# Designing a minibinder for a pentapeptide repeat protein

The target is a pentapeptide repeat-containing protein from Nocardia jinanensis.

Target sequence: MLLSGSGLDFTNSDLSGLDLLGAELSEAILTDVKLIGTDLYTAWLTAADIRRADLSGADLRKVQGRGCHAQHAVFHGADL

Starting binder sequence: NREELMKLMMEKVAELDAKLRAGASEEEMMAAVDKAEDELLKQVPPKFKDSVKKWAEFAKIVYKKLVELMNQ

Co-folded model of the target and the binder:
Amino acid sequence: MLLSGSGLDFTNSDLSGLDLLGAELSEAILTDVKLIGTDLYTAWLTAADIRRADLSGADLRKVQGRGCHAQHAVFHGADL
Amino acid sequence: NREELMKLMMEKVAELDAKLRAGASEEEMMAAVDKAEDELLKQVPPKFKDSVKKWAEFAKIVYKKLVELMNQ
Repeated sequence: MLLSGSGLDFTNSDLSGLDLLGAELSEAILTDVKLIGTDLYTAWLTAADIRRADLSGADLRKVQGRGCHAQHAVFHGADL
Repeated sequence: NREELMKLMMEKVAELDAKLRAGASEEEMMAAVDKAEDELLKQVPPKFKDSVKKWAEFAKIVYKKLVELMNQ
């Protein structure tokens, strides 16, 4: 129903500034990905790998992040 | 309002997913995303037009990856 990148490998993608409103990214590989200023409002990140991702300035309100791996992720100025 | 935008986007995603399941090529999927973007731009207030464009950019990334996986 929503844009689904579930389980996809986004390594080396720059998703900064994009609109991922409500995106299904459960189990997605987002390691080292740039998500600077990205709209992730209501996105699903259940069990996603966001280690070392840069989420500075991202809109993370209402994100479902249960079980995600976030070691060394950067959240400077992110909206939670 | 943003909830209405989300519902319109969901309708477009359903159409795009159906094309993917029908075996559309990468080129066909990119054209389908462009068409969905154009249709959304006609339906949304000016304040959401940039969001629609940024959403369409992400949609292209997703469907390129999905087509690649189906070709493996």

All structures and outcomes here are computed predictions, unconfirmed by experiment.

## The far end of helix 3 and the start of helix 1

Trial 1. What do the substitutions E57K and L66F, both in helix 3, do to the starting binder?

Result: The variant is a poorer predicted binder, so the starting design remains the running best. K57 lies against target L18, as the glutamate does. F66 keeps the leucine's contact with target L8 and also reaches target S4. The bulky ring may suit this loop poorly, but the contacts show no clear cause.

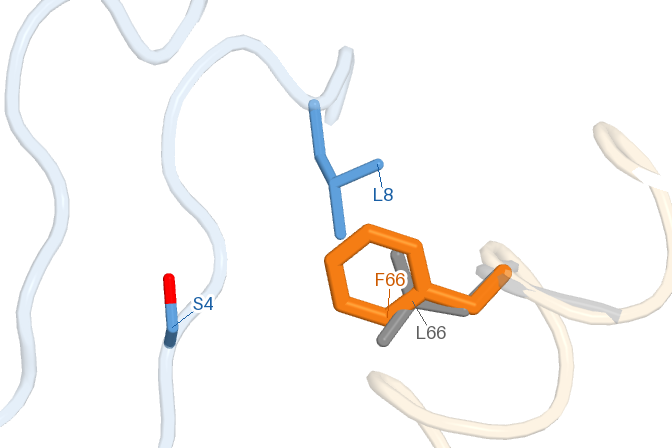
L66F beside target S4 and L8, with the old side chain gray, the new one orange and target residues blue. The close-ups each come from a single predicted structure, whose polar contacts are dashed; only those that persist from model to model count as bonds in the text.

Trial 2. How does the binder fare with R2F in helix 1 and S51H in helix 3?

Result: It is predicted to bind more weakly, and both are dropped. R2 forms a salt bridge with target D39 and rests on target Y41, though close to the positive target R61. F2 trades all this for target L21. H51 gains a hydrogen bond to target D19, and binder M9 meets target L2, but the lost salt bridge may outweigh these additions.

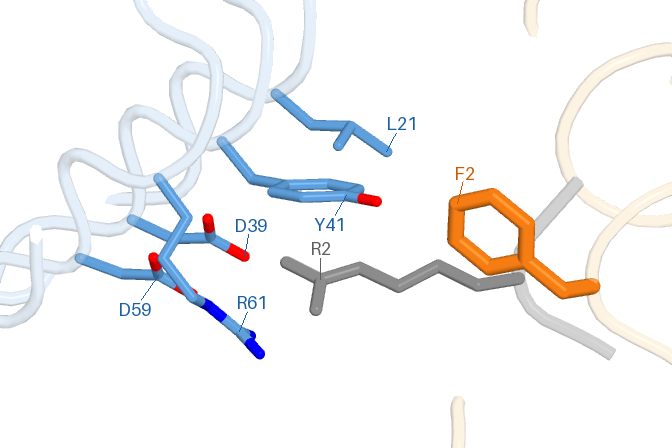
R2F with target L21, D39, Y41, D59 and R61.

Trial 3. What follows from L66K and E68A, near the end of helix 3?

Result: This is a better predicted binder and becomes the running best. Where L66 leans on target L8, K66 donates a hydrogen bond to the backbone of target S4. Position 68 has no lasting target contact in either form. A flexible lysine reaching a loop backbone is a plausible source of the gain, though E68A may contribute.

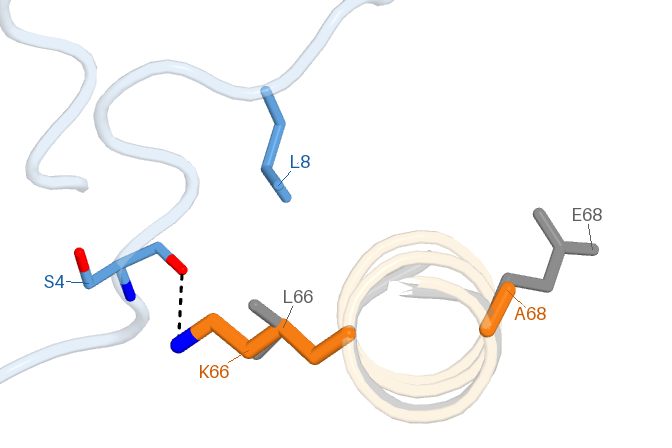
L66K and E68A, shown with target S4 and L8.

Trial 4. What happens when R2Q and S51Y are added to the running best?

Result: Predicted binding weakens, and neither is kept. In the running best, R2 pairs with target D59 and lies against target L21 and Y41, whereas the shorter, neutral Q2 only grazes L21. Y51 still touches target D19 but lacks the serine's hydrogen bond to it. Either lost polar interaction could account for the decline.

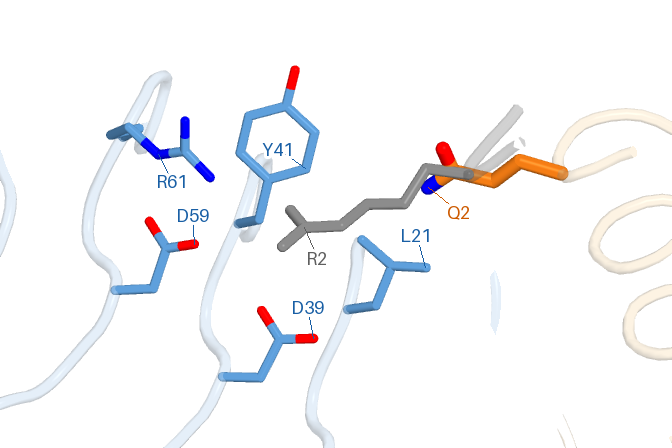
R2Q with target L21, D39, Y41, D59 and R61.

## The middle of helix 3 and positions outside the interface

Trial 5. How do I61E and K65H, a turn apart on helix 3, affect the design?

Result: It becomes a far poorer predicted binder, and the pair is discarded. I61 sits against target F10, while E61 has no stable partner, and binder F58 loses touch with target L15. H65 preserves the lysine's contacts with target L8, F10 and the D9 backbone. Suspicion therefore falls on placing a charge beside a nonpolar ring, although I61E is not tested alone.

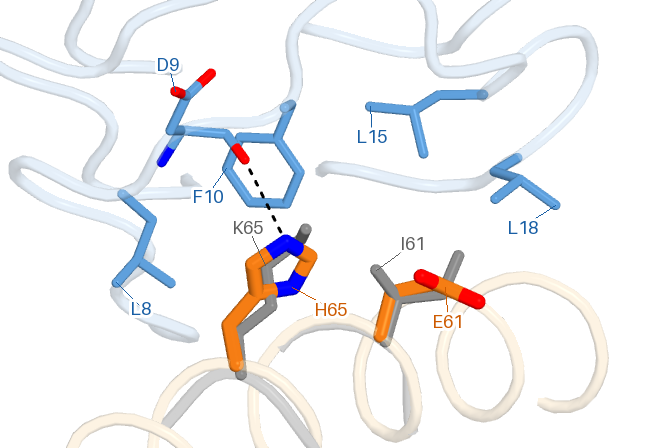
K65H and I61E with target L8, D9, F10, L15 and L18.

Trial 6. What is the effect of L5K in helix 1 together with F58L in helix 3?

Result: The design is predicted to bind far more weakly, and the running best stands. F58 nestles among target L3, F10, L15, L18 and L20, and the smaller leucine no longer reaches F10 or L15. K5 exchanges a faint contact with target L21 for a salt bridge to target D19, while binder K54 loses its contact with D19. An underfilled hydrophobic patch seems the likelier problem.

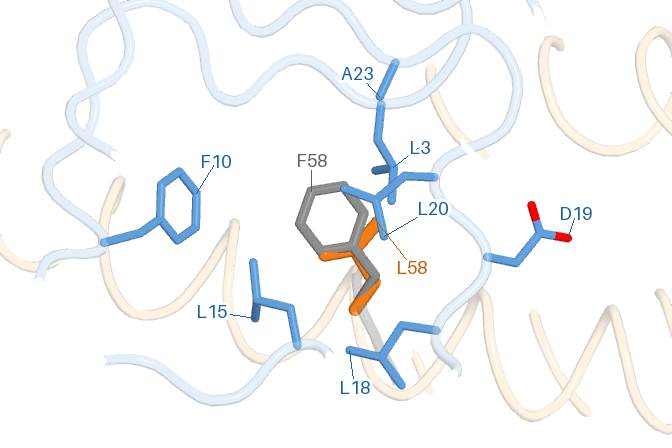
F58L among target L3, F10, L15, L18, D19, L20 and A23.

Trial 7. What if F58L is paired with L69Q, further along helix 3?

Result: This too is a far poorer predicted binder and is set aside. L58 again misses target F10 and L15, while position 69 only brushes target L8 as either leucine or glutamine. A similar loss with a different companion points toward the shared substitution, F58L.

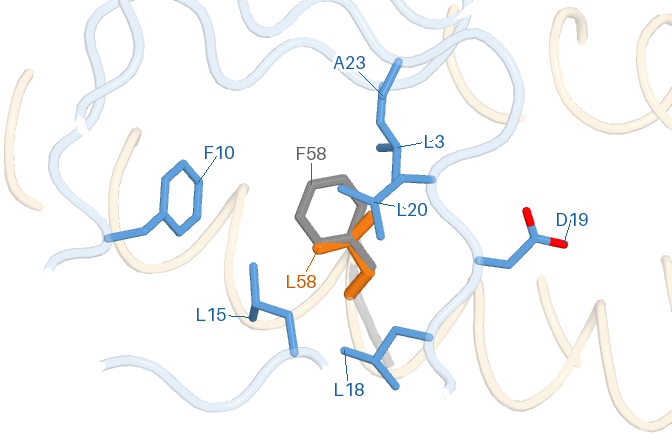
F58L in this variant, with target L3, F10, L15, L18, D19, L20 and A23.

Trial 8. What comes of E37R in helix 2 and F48D early in helix 3?

Result: The variant is predicted to bind more tightly, so both join L66K and E68A in the running best. Neither position holds a steady contact with the target, before or after. Elsewhere, binder V62 gains target L3 and F10, binder I61 gains target L15, and binder E57 eases away from target L18. Helix 3 may settle differently, but the contacts do not reveal why, or which substitution is responsible.

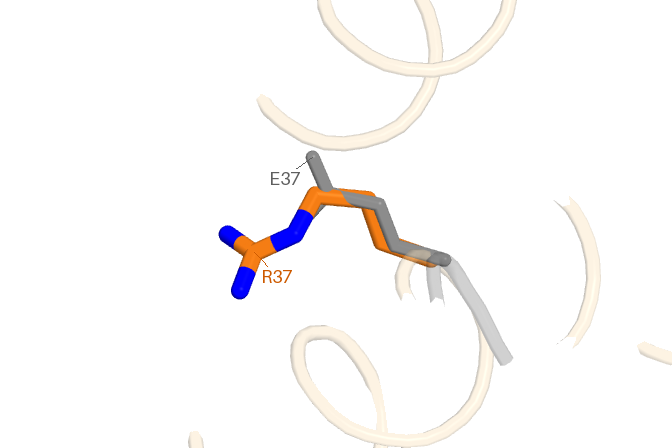
E37R, with no target residue near enough to be drawn.

## Helix 3 along target L3, L18 and D19

Trial 9. How does the running best respond to L5M in helix 1 and K54E in helix 3?

Result: Weaker binding is predicted, and neither is carried forward. E54 keeps the lysine's contacts with target L18 and D19 but puts a negative charge beside that aspartate, which probably repels it. M5 meets target L21 more loosely than leucine does, which may also matter. Binder R2 and K65 lose packing against target L21 and D9, respectively.

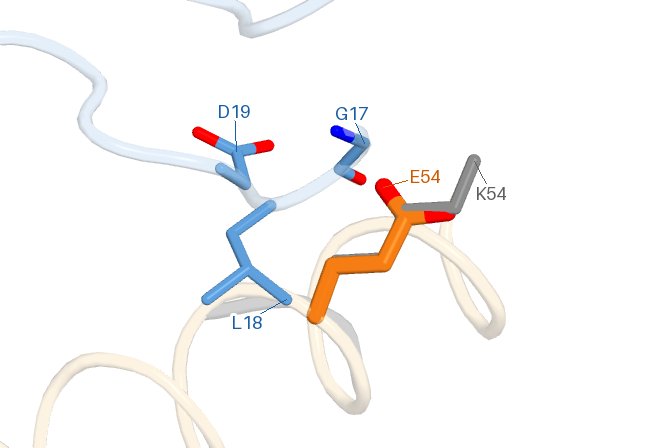
K54E beside target G17, L18 and D19.

Trial 10. What does E57P, in helix 3, do on its own?

Result: Predicted binding is about the same, so E57 stays. Proline sits against target L18, which the glutamate only skims. Binder K54 gains a backbone-to-backbone hydrogen bond with target D19 and binder F58 reaches target A23, but binder F58 and I61 both lose target L15. Proline often distorts a helix, yet here the gains and losses appear to cancel.

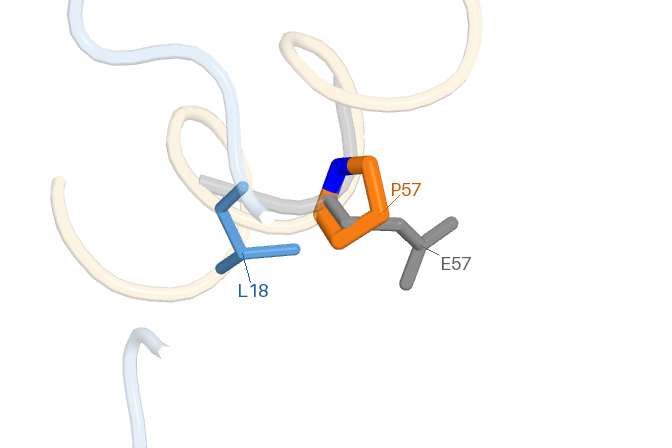
E57P next to target L18.

Trial 11. Where do E4R in helix 1 and Y63F in helix 3 leave the design?

Result: They make it a poorer predicted binder and are dropped. Position 4 has no regular target partner either way, and F63 touches target L3 as the tyrosine does. Binder V62, however, loses target L3 and F10, and binder K65 loses packing against target D9. The missing hydroxyl or the reversed charge may act indirectly.

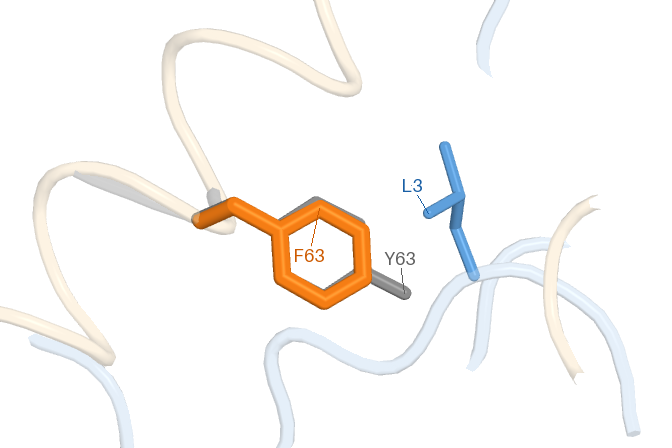
Y63F next to target L3.

Trial 12. What happens with E57K and M70L, both in helix 3?

Result: The prediction is essentially unchanged, and the running best is retained. K57 makes fuller contact with target L18, position 70 stays out of the interface, and binder M6 loses target L2. With glutamate, proline and lysine faring alike, position 57 looks tolerant, which suggests that L66F is the liability in trial 1.

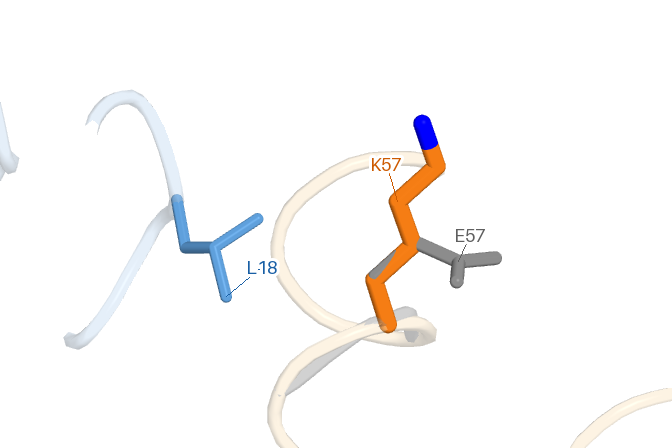
E57K next to target L18.

Trial 13. How does F58L fare as the only substitution?

Result: The variant is predicted to bind far more weakly, so F58 stays. Leucine holds on to target L3, L18 and L20 but again gives up F10 and L15, and binder R2 slips off target L21. F58L alone is thus enough for a loss like those in trials 6 and 7. Being hydrophobic apparently does not suffice here, and the broad ring seems needed to span the patch.

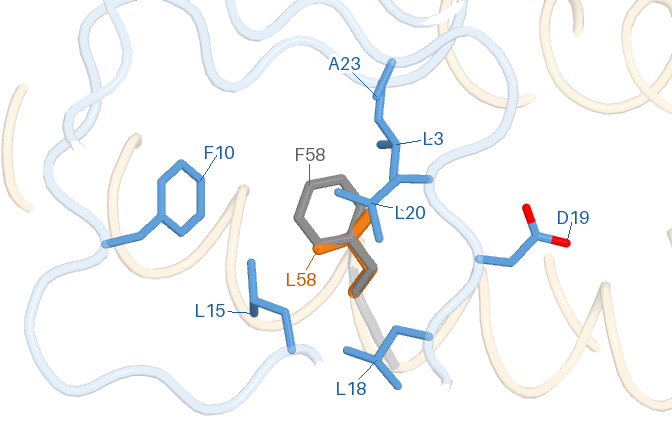
F58L alone, with target L3, F10, L15, L18, D19, L20 and A23.

## Helices 1 and 3 around the target's N-terminus and D19

Trial 14. What is the outcome of V13N in helix 1 combined with Y63F?

Result: A poorer predicted binder emerges and is not kept. N13 retains the valine's contacts with target L2 and L3 and adds hydrogen bonds to the backbone of target M1 and L2. F63 still meets target L3, but binder R2, V62 and K65 lose packing against target L21, F10 and D9, respectively. Since Y63F also appears in trial 11, the asparagine cannot be singled out.

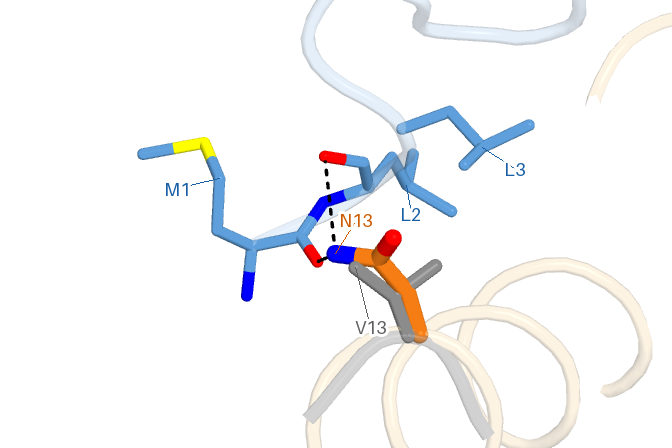
V13N with target M1, L2 and L3.

Trial 15. How do K54Q and A59S, both in helix 3, change matters?

Result: The design is predicted to bind more weakly, and both are left behind. Q54 lies against target L18 and D19 like the lysine, and S59, like the alanine, hardly reaches target L3. Read alongside trial 9, this suggests that a positive charge at position 54 helps near D19, although serine's lower helix propensity could also be at work.

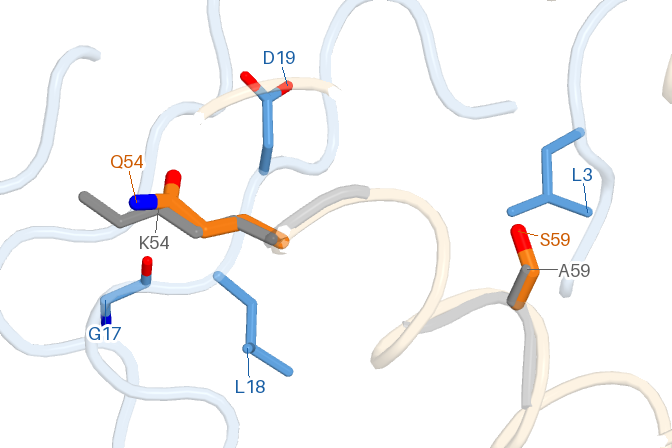
K54Q and A59S with target L3, G17, L18 and D19.

Trial 16. What do M6E and M10K, a turn apart on helix 1, bring about?

Result: Predicted binding is weaker, so both methionines stay. E6 still touches target L2 and L21, while K10 keeps target L2 but loses target M1. Binder M9 gains target L2, and binder V62 loses target L3 and F10. Charged side chains are probably a poorer cover for this nonpolar surface, though their separate effects are unknown.

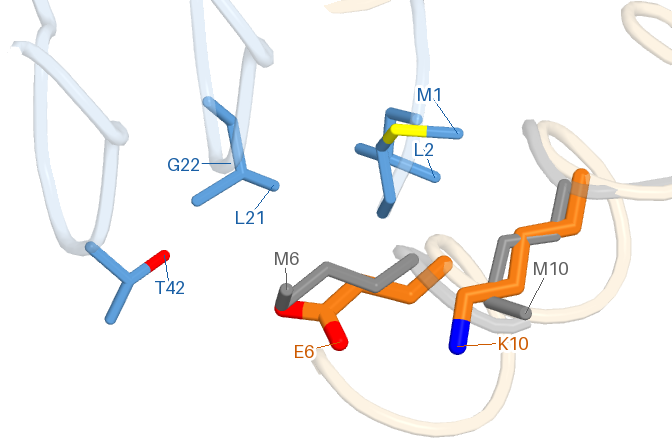
M6E and M10K with target M1, L2, L21, G22 and T42.

Trial 17. What does M9R, in helix 1, do on its own?

Result: It yields a better predicted binder, which becomes the running best. M9 only grazes target L2 and L21, whereas R9 forms a salt bridge with target D19. Binder W55 also comes to rest against D19. The gain belongs to this substitution, probably because a long, positive side chain turns a marginal position into a partner for the aspartate.

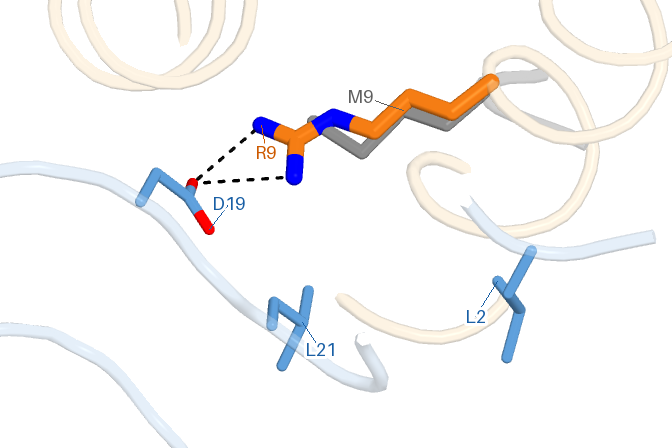
M9R with target L2, D19 and L21.

## The whole interface

The overall best design carries M9R, E37R, F48D, L66K and E68A. It is a far better predicted binder than the starting design, and its interface is modelled with confidence.

Final binder sequence: NREELMKLRMEKVAELDAKLRAGASEEEMMAAVDKARDELLKQVPPKDKDSVKKWAEFAKIVYKKKVALMNQ

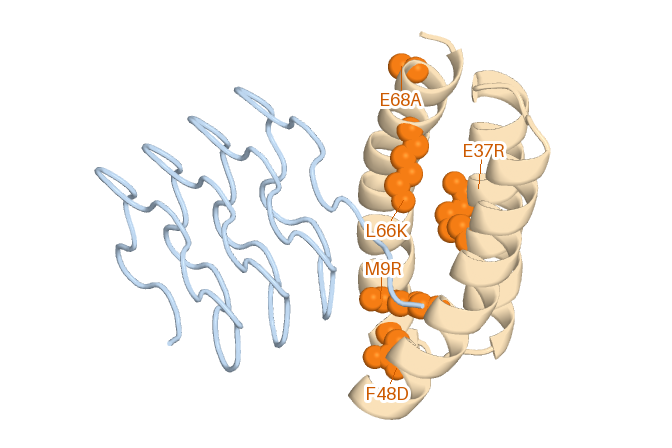
The final complex, with the target pale blue, the binder pale orange and the side chains that differ from the start as orange spheres.

The predictions favor a hydrophobic face laid across the target's loops. Its clearest requirement is binder F58, whose ring spans target L3, F10, L15, L18 and L20. Around it, binder I61 and V62 supply nonpolar contact with target F10, and binder W55 and Y63 meet target L3. On helix 1, nonpolar M6, M10 and V13 together cover target M1, L2, L3 and L21.

Around that face, the predictions favor positive charges and hydrogen bond donors. Binder R9 pairs with target D19, supported by binder K54 and S51, while binder R2 bridges to target D39 and D59. Binder K65 and K66 bond to the backbone of target D9 and S4, respectively. Binder position 57 appears permissive, and E37R with F48D helps without steady target contact. Apart from positions 9, 57 and 58, these preferences rest on paired substitutions or modelled contacts alone.

Above all, the predictions argue against shrinking binder F58 to leucine. They also disfavor designs that put charges at binder positions 6, 10 and 61, remove the positive charge at 2 or 54, or place phenylalanine at 63 or 66. An added hydrogen bond or salt bridge does not ensure tighter predicted binding when existing packing is lost along with it.